The target is an EndoU domain-containing protein from Bacillus cereus.

Target sequence: MRRNRLIGFELEIKVLQVCEVNPENGVYRAKVKVGDQVKGAPSTFFPNDWSRTEVLKAIEEAYGNARFQAGSSNAYIGVTSNGMKIRMFLTPNRKIILAFPIYKR

Starting nanobody (VHH), with both chains numbered sequentially: QVQLQESGGGLVQAGGSLRLSCAASGSTSGLDMYGWYRQAPGKQRELVAVIVGGSTVYADSVKGRFTISRDNAKNTVYLQMDSLRPEDTAVYYCNAQDVEDPDEEYWGQGTQVTVSS

Modelled complex:
């Protein structure tokens, strides 16, 4: 499993095929399998060459400035110091459910 | 399009149990986060539980009492509610979304859960 989606999601997600890579920052989209089921839409991942520490640091930076995404139920967007946008889903007491980068084409 | 149909709500005495079901139909293969929300009279809708990528997260008020699960073959999400309390009284809504596409979020119509003391 890949370290590219945060907090509790290392298991049961397998990258099947990389579809797109942003050459400027390494963020990529891939077809994935969740357990035994192929997901019908690609998922977005932090750069494959990032360590877990780099992923967690980026998420922490974006979390510090995250703002609620209008029109969503519980989505937030924050920005790292180098301009990467990260979408996060939070509990009501602001614990992170899921965080991943927004792919820019 | 996606349709979500909840069932299993009703009246139950405090300390009792209910199991809610949410059957998803339509173009569901891209959806990856499923959840239950609830809204009590005069309150904002609040998150109860989510399941995403095989992982589960719960609101503090229900942790240890409620269990979310998903049957991928039946395309159905469940909420097992045990040790129910009067403050759990609410309309419960099923939610499903593609977390990467804001336009791909869907809600059920809701099912009433009433817990009497």
């Amino acid at each position: 499993m890949r370290r590219n989606r945060l907090i509790g999601f290392e298991l049961e997600i397998k990258v099947l095929q990389v579809c797109e890579v942003n050459p400027e920052n390494g963020v990529y989209r891939a077809k994935v399998k969740v357990g035994d089921q192929v997901k019908g839409a690609p998922s977005t991942f932090f750069p494959n060459d990032w360590s877990r520490t780099e992923v967690l640091k980026a998420i922490e930076e974006a979390y510090g400035n995250a703002r609620f995404q209008a029109g969503s139920s519980n989505a937030y967007i924050g920005v790292t110091s180098n301009g990467m946008k990260i979408r996060m889903f939070l509990t009501p007491n602001r614990k992170i459910i899921l965080a991943f980068p927004i792919y820019k084409r | 399009q996606v349709q979500l149909q909840e069932s299993g709500g009703g009246l139950v005495q405090a300390g009792g149990s209910l199991r809610l079901s949410c059957a998803a139909s339509g173009s569901t293969s891209g959806l990856d986060m499923y959840g239950w929300y609830r809204q009590a009279p005069g309150k904002q809708r609040e998150l109860v539980a989510v399941i995403v990528g095989g992982s589960t997260v719960y609101a503090d008020s229900v942790k240890g009492r409620f269990t979310i699960s998903r049957d991928n073959a039946k395309n159905t999400v469940y909420l097992q509610m045990d040790s129910l309390r009067p403050e759990d009284t609410a309309v419960y809504y099923c939610n499903a979304q593609d977390v990467e596409d804001p336009d791909e979020e869907y809600w059920g119509q809701g099912t009433q859960v009433t817990v009497s003391s």

Nothing here is measured: all structures and effects on binding are a model's predictions.

## Variant 1

Applied to the starting design, D32E, V52I and P102L are together predicted to be binding-neutral. In CDR3, Leu102 settles against target Gln69, Ala75, Arg87 and Phe89, a surface proline hardly reaches. Glu32 in CDR1 adds a salt bridge to target Arg5, and Ile52 in CDR2 meets target Ile7 and Leu98. The added contacts bring no net benefit, so the starting design remains the current lead.

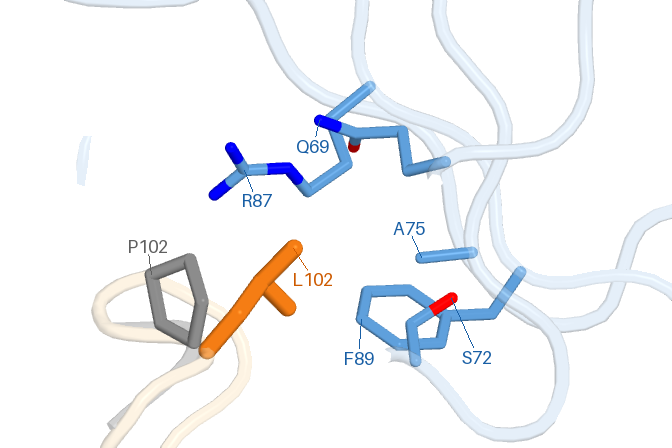
P102L near target Gln69, Ala75, Arg87 and Phe89, with the old side chain gray, the new one orange and target residues blue. Here and below, any dashes link polar atoms that lie close in one sampled model; the text follows the consensus of the predictions, so the two can differ.

## Variant 2

The M33Y/D98W form of the binder is predicted to grip the target far less tightly. Tyr33 in CDR1 keeps methionine's contact with target Phe89 and adds a hydrogen bond to Asn74. Trp98 in CDR3 finds no stable partner, and framework Asp60 loses its hydrogen bond to target Asn93. The larger side chains may fit poorly, but the contacts do not explain so large a loss.

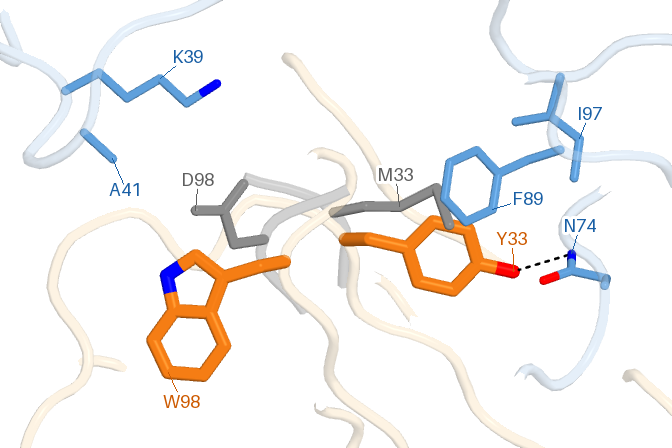
M33Y and D98W with target Lys39, Ala41, Asn74 and Phe89.

## Variant 3

If the binder acquires S29P and V99I, the complex is expected to be less stable. Pro29 in CDR1 retains the backbone hydrogen bond to target Gly40 and adds one to Ala41. Ile99 in CDR3 covers the same target patch as valine: Phe89, Leu98 and Phe100. Binder Asp60 again releases target Asn93, but no clear cause emerges.

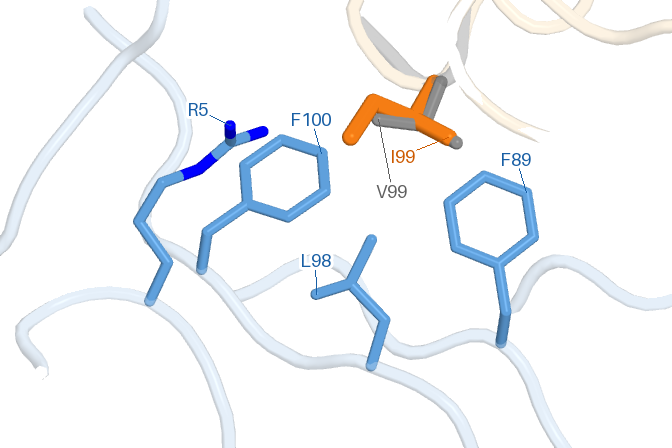
V99I beside target Phe89, Leu98 and Phe100.

## Variant 4

G53Y with P102V is predicted to strengthen binding. Where glycine only grazes the target, Tyr53 in CDR2 lies against target Leu11, Ile13 and Val34 and hydrogen-bonds to Lys39. Val102 engages target Gln69, Ser72 and Arg87. Both replacements plausibly fill underused space, outweighing lost packing between binder Asp32 and target Lys39, and between binder Asn72 and target Gln37. This variant becomes the current lead.

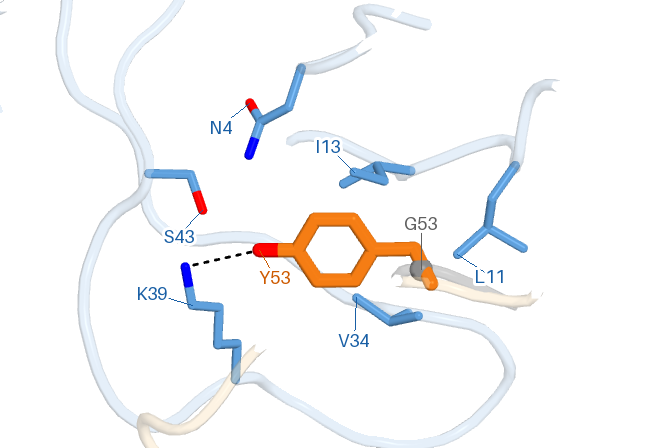
G53Y among target Leu11, Ile13, Val34 and Lys39.

## Variant 5

The computed effect of Y53V with S55G is unfavorable. Val53 still touches target Ile13 and Val34 but gives up Leu11 and the hydrogen bond to Lys39. Nearby in CDR2, Gly55 loses most of serine's contact with target Phe9. Both side chains shrink, so reduced coverage of this hydrophobic surface is a likely cause.

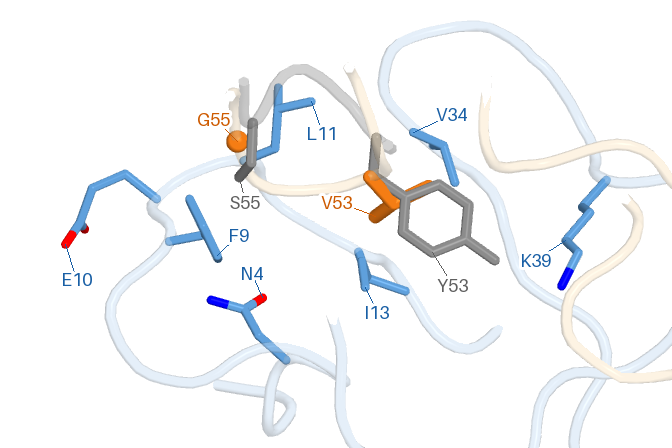
Y53V and S55G with target Phe9, Leu11, Ile13 and Val34.

## Variant 6

Applied to the current lead, Y53E with T56H is predicted to disfavor binding. Glu53 forms salt bridges with target Arg5 and Lys39 but leaves Leu11 and Ile13. Binder position 56 has no lasting contact before or after. The new charge pairs apparently fail to repay the lost nonpolar packing.

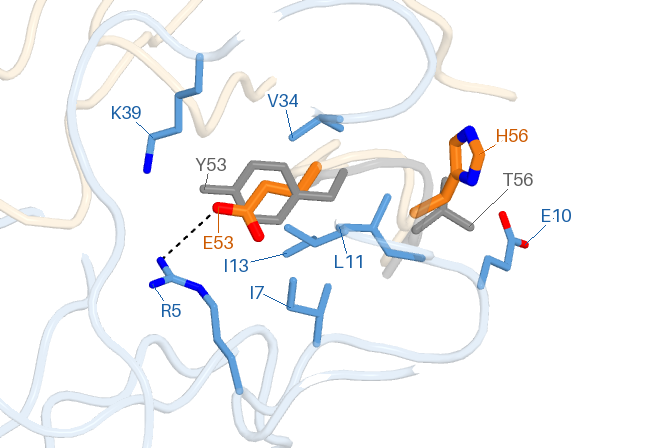
Y53E and T56H with target Arg5, Ile7, Val34 and Lys39.

## Variant 7

The D101N/D103K form grips the target more tightly in the model. Asp101 only brushes target Arg87, and neither new CDR3 residue holds a steady contact, so direct interactions do not explain the gain. Removing negative charge from this very acidic loop might ease its internal repulsion. Both replacements join the current lead.

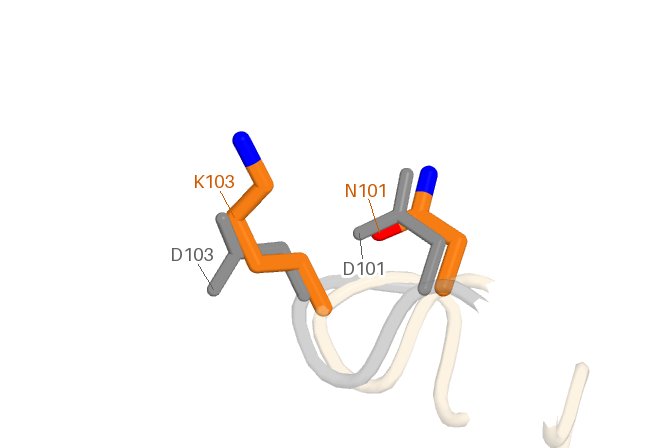
D101N and D103K, with no target residue close enough to be drawn.

## Variant 8

With S29N, Y53L and N95Y, the complex is expected to be less stable. Asn29 preserves the backbone bond to target Gly40, and Tyr95 in CDR3 gains a hydrogen bond to target Asn74. Leu53 touches target Leu11 and Val34 but lacks tyrosine's contacts in the current lead with Phe9, Ile13 and Lys39. That loss may contribute, although it is not isolated.

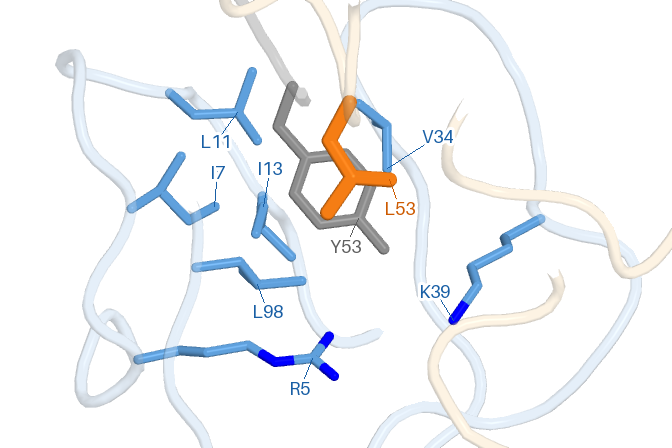
Y53L near target Leu11, Ile13, Val34 and Lys39.

## Variant 9

G30R with V99I is predicted to leave binding essentially unchanged. Arg30 in CDR1 rests against target Gly40 and Ala41, where glycine makes little contact. Ile99 reproduces valine's hydrophobic contacts and its backbone hydrogen bond to target Arg87, so the extra carbon seems to reach nothing new. Neither replacement is kept.

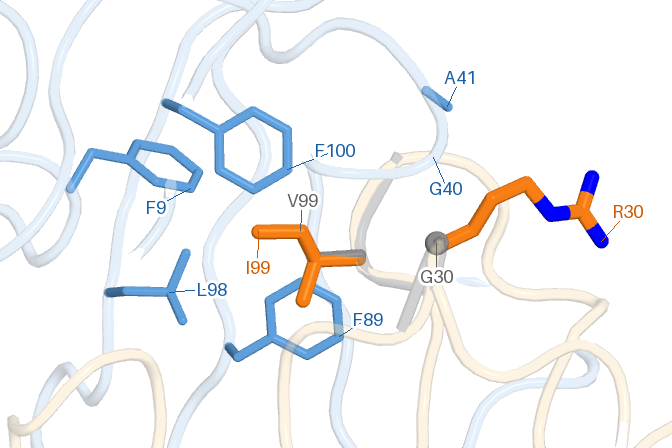
V99I and G30R with target Gly40, Ala41, Phe89, Leu98 and Phe100.

## Variant 10

The modelled effect of G30D, S55R and V99T is favorable. Asp30 gains a hydrogen bond to the backbone of target Ala41. Whereas serine only skims target Phe9, the long Arg55 reaches target Leu6 and hydrogen-bonds to the backbone of Ile96 and Ile97. Thr99, similar in shape to valine, keeps the existing contacts.

The new bonds to the target backbone may outweigh the polar links that binder Asp32 and Tyr53 lose with target Lys39, though no single replacement can be credited. All three enter the current lead.

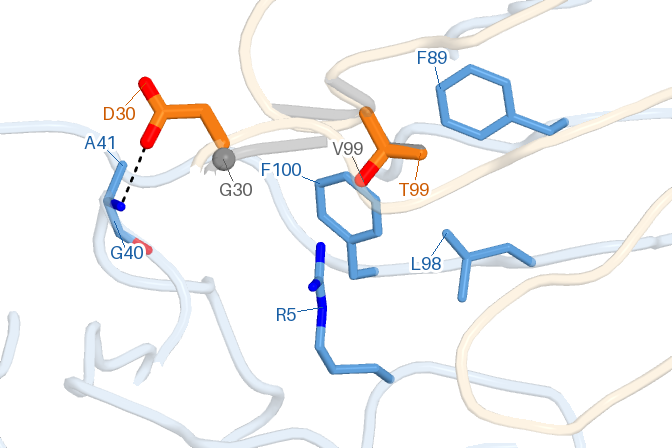
V99T and G30D with target Gly40, Ala41, Phe89, Leu98 and Phe100.

## Variant 11

Applied to the current lead, D30P, Y53W and V102T are predicted to disfavor binding. Pro30 loses the bond to target Ala41, and neighboring binder Ser29 loses its bond to target Gly40. Trp53 keeps target Val34 but gives up Ile13, Leu98 and a backbone bond to Glu12. Thr102 adds a hydrogen bond to target Gln69, apparently too little to compensate.

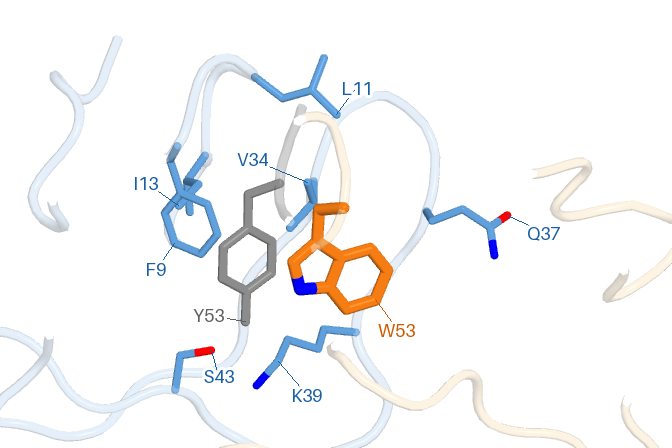
Y53W near target Ile13, Val34 and Lys39.

## Variant 12

The R55K/E100T form is predicted to grip the target far less tightly. Glu100 in CDR3 forms salt bridges with target Arg5 and Arg29, hydrogen-bonds to Thr44 and Arg87, and lies against Ser43 and Phe100. The short, neutral Thr100 loses nearly this entire network. Because Lys55 preserves arginine's bonds to the target backbone, E100T is the likelier cause.

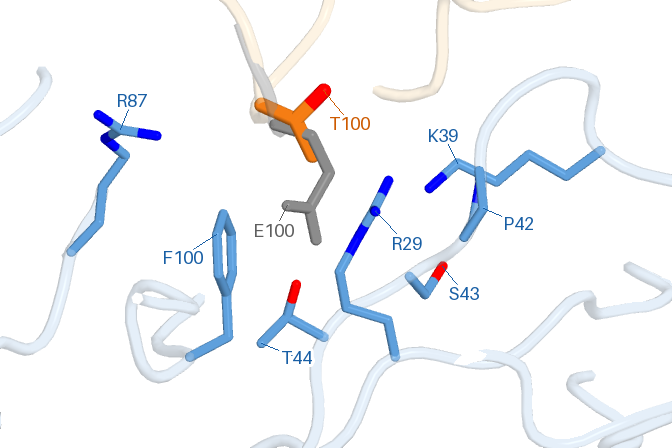
E100T beside target Arg29, Ser43, Thr44, Arg87 and Phe100.

## Variant 13

If the binder acquires D30N, Y53N and R55Y, the complex is expected to be about as stable as before. Asn30 keeps the bond to target Ala41, suggesting that it needs no charge. Asn53 still touches target Ile13 and Val34, while Tyr55 trades backbone hydrogen bonds for packing against target Ile97. Binder Asp32 regains its salt bridge to target Lys39, and a repulsion between binder Lys63 and target Lys95 disappears. Gains and losses may cancel, and the current lead stands.

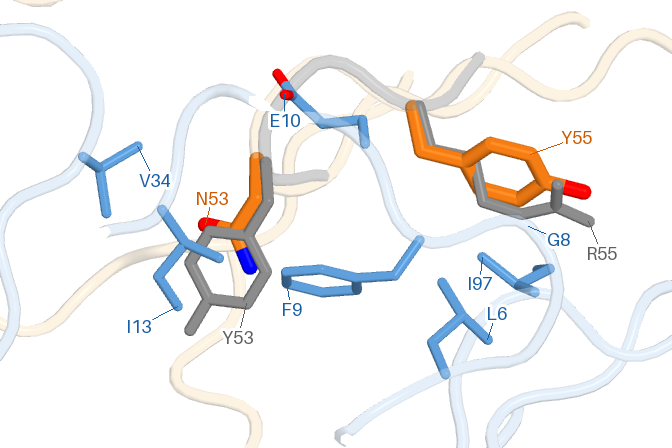
Y53N and R55Y with target Leu6, Ile13, Val34 and Ile97.

## Variant 14

Y53M, E100F and V102T are predicted to weaken binding greatly. The binder's new Phe100 lies against target Ser43, Thr44 and Phe100, but its ring cannot replace glutamate's salt bridges or side-chain hydrogen bonds. Met53 retains only target Val34, while Thr102 bonds to target Gln69. Filling the site of binder Glu100 without its charge seems insufficient.

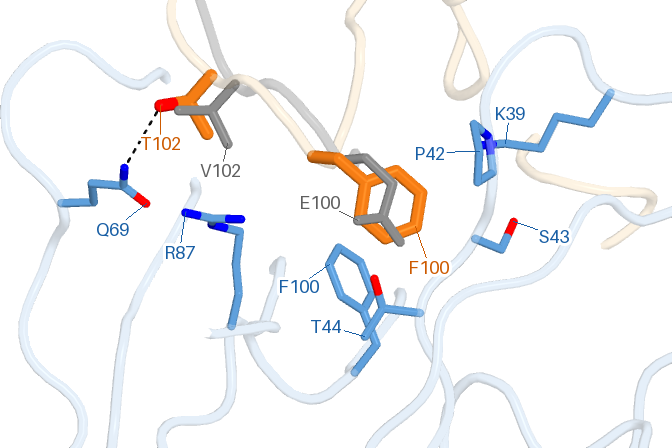
E100F and V102T with target Ser43, Thr44, Gln69, Arg87 and Phe100.

## Variant 15

D30Q with D32W has no appreciable computed effect on binding. Trp32 extends beyond target Lys39 to Val34 and Gln37, while Gln30 exchanges the bond to target Ala41 for contact with Gly40. Broader packing may balance the lost hydrogen bond. Neither replacement is carried forward.

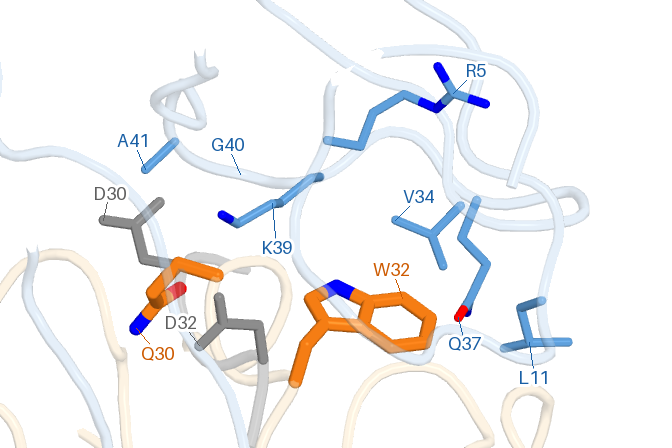
D32W and D30Q with target Val34, Gln37, Lys39, Gly40 and Ala41.

## Variant 16

Applied to the current lead, Y53T with E100K strongly disfavors binding in the model. Lys100 loses glutamate's salt bridges and places a positive charge near target Lys39. Thr53 holds only target Val34, and CDR1 loses its bonds to target Gly40 and Ala41. Charge reversal in this basic region probably accounts for much of the decline.

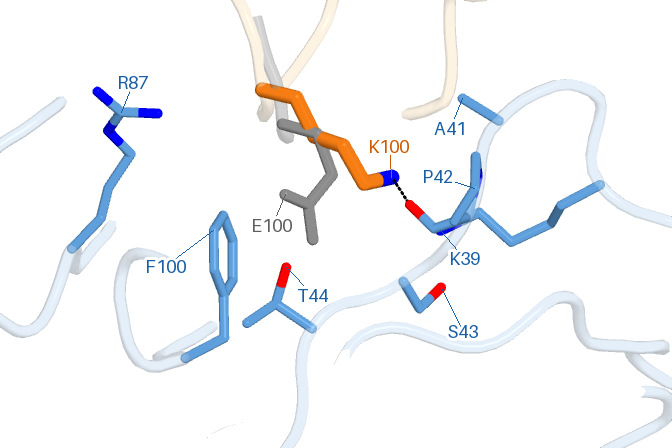
E100K near target Lys39, Ser43, Thr44 and Arg87.

## Variant 17

The Y53L/E100T/N101L form is predicted to hold the target much less tightly. Of glutamate's network, Thr100 keeps only the backbone bond to target Arg87. Leu53 touches target Ile13 and Lys39 but leaves Glu12, Val34 and Leu98, and Leu101 finds no stable partner. The missing carboxylate is again the most plausible cause.

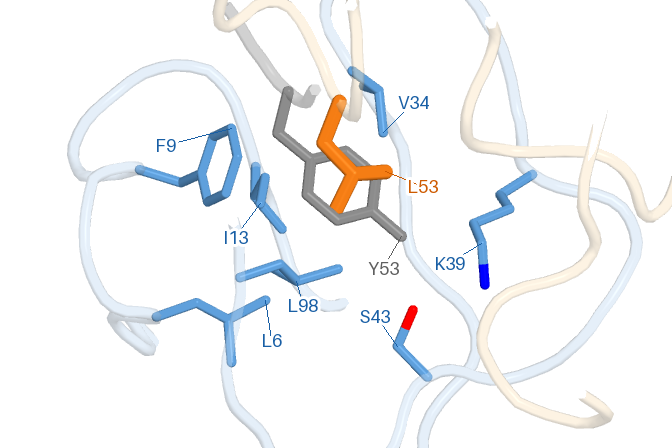
Y53L among target Ile13, Val34, Lys39 and Leu98.

## Variant 18

With S29W, M33I and V102I, the complex is expected to be less stable. Trp29 leans on target Lys39 but forfeits the backbone bond to Gly40. Ile33 contacts target Ile97 instead of Leu98, while binder Val57 loses its hold on that isoleucine. Ile102 matches valine's contacts, which points tentatively to the CDR1 replacements.

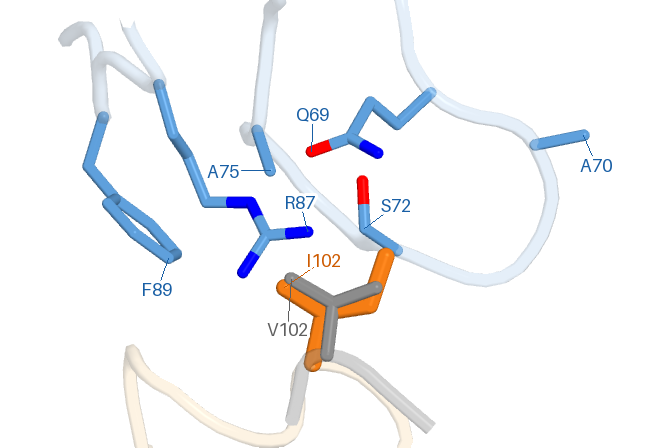
V102I beside target Gln69, Ser72, Arg87 and Phe89.

## Variant 19

D32E with T99Q is predicted to weaken binding greatly. Glu32 keeps target Lys39 and adds Val34, and Gln99 retains all of threonine's partners, so the contacts alone do not explain the drop. Since D32E also appears in a neutral variant, the likelier burden is glutamine's longer, polar side chain against target Phe89, Leu98 and Phe100.

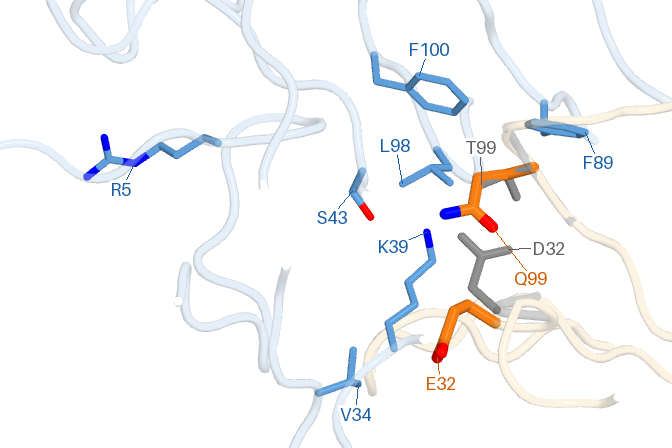
T99Q and D32E with target Val34, Lys39, Phe89, Leu98 and Phe100.

## Final design and target preferences

The best design is variant 10, which carries G30D, G53Y, S55R, V99T, D101N, P102V and D103K. It is predicted to bind far better than the starting design, with a confidently modelled interface.

Final sequence: QVQLQESGGGLVQAGGSLRLSCAASGSTSDLDMYGWYRQAPGKQRELVAVIVYGRTVYADSVKGRFTISRDNAKNTVYLQMDSLRPEDTAVYYCNAQDTENVKEEYWGQGTQVTVSS

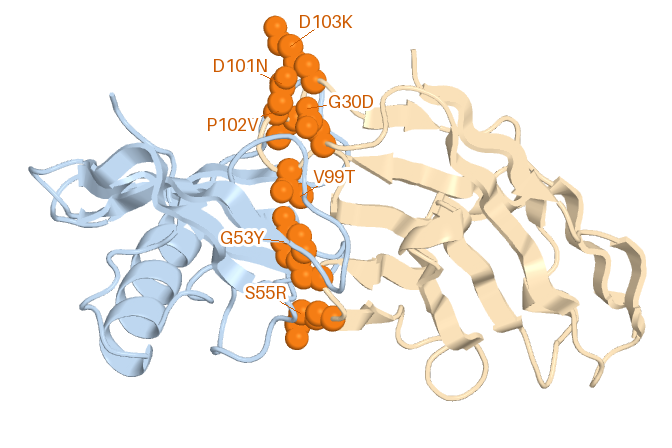
The final complex, with the target pale blue, the binder pale orange and side chains that differ from the start as orange spheres.

Because replacements are always combined, preferences at single positions are inferences. The predictions most consistently favor glutamate at binder position 100, facing target Arg5, Arg29 and Thr44; every variant with threonine, phenylalanine or lysine there fares far worse. Beside it, they favor a compact, branched residue such as threonine or valine at 99, against target Phe89, Leu98 and Phe100. Valine at 102 and a less acidic CDR3, with Asn101 and Lys103, also accompany gains.

In CDR2, the predictions favor Tyr53 against target Ile13 and Val34, with Arg55 reaching the backbone of target Ile96 and Ile97, although a variant pairing Asn53 with Tyr55 does about as well. In CDR1, they favor keeping Met33 on target Phe89, and Ser29 with aspartate or asparagine at 30 along the backbone of target Gly40 and Ala41. Binder position 32 appears more tolerant.

The combinations that the predictions disfavor remove binder Glu100, put glutamine at 99, place proline at 29 or 30, introduce large aromatics at 29, 33 or 98, or, in most cases, replace Tyr53.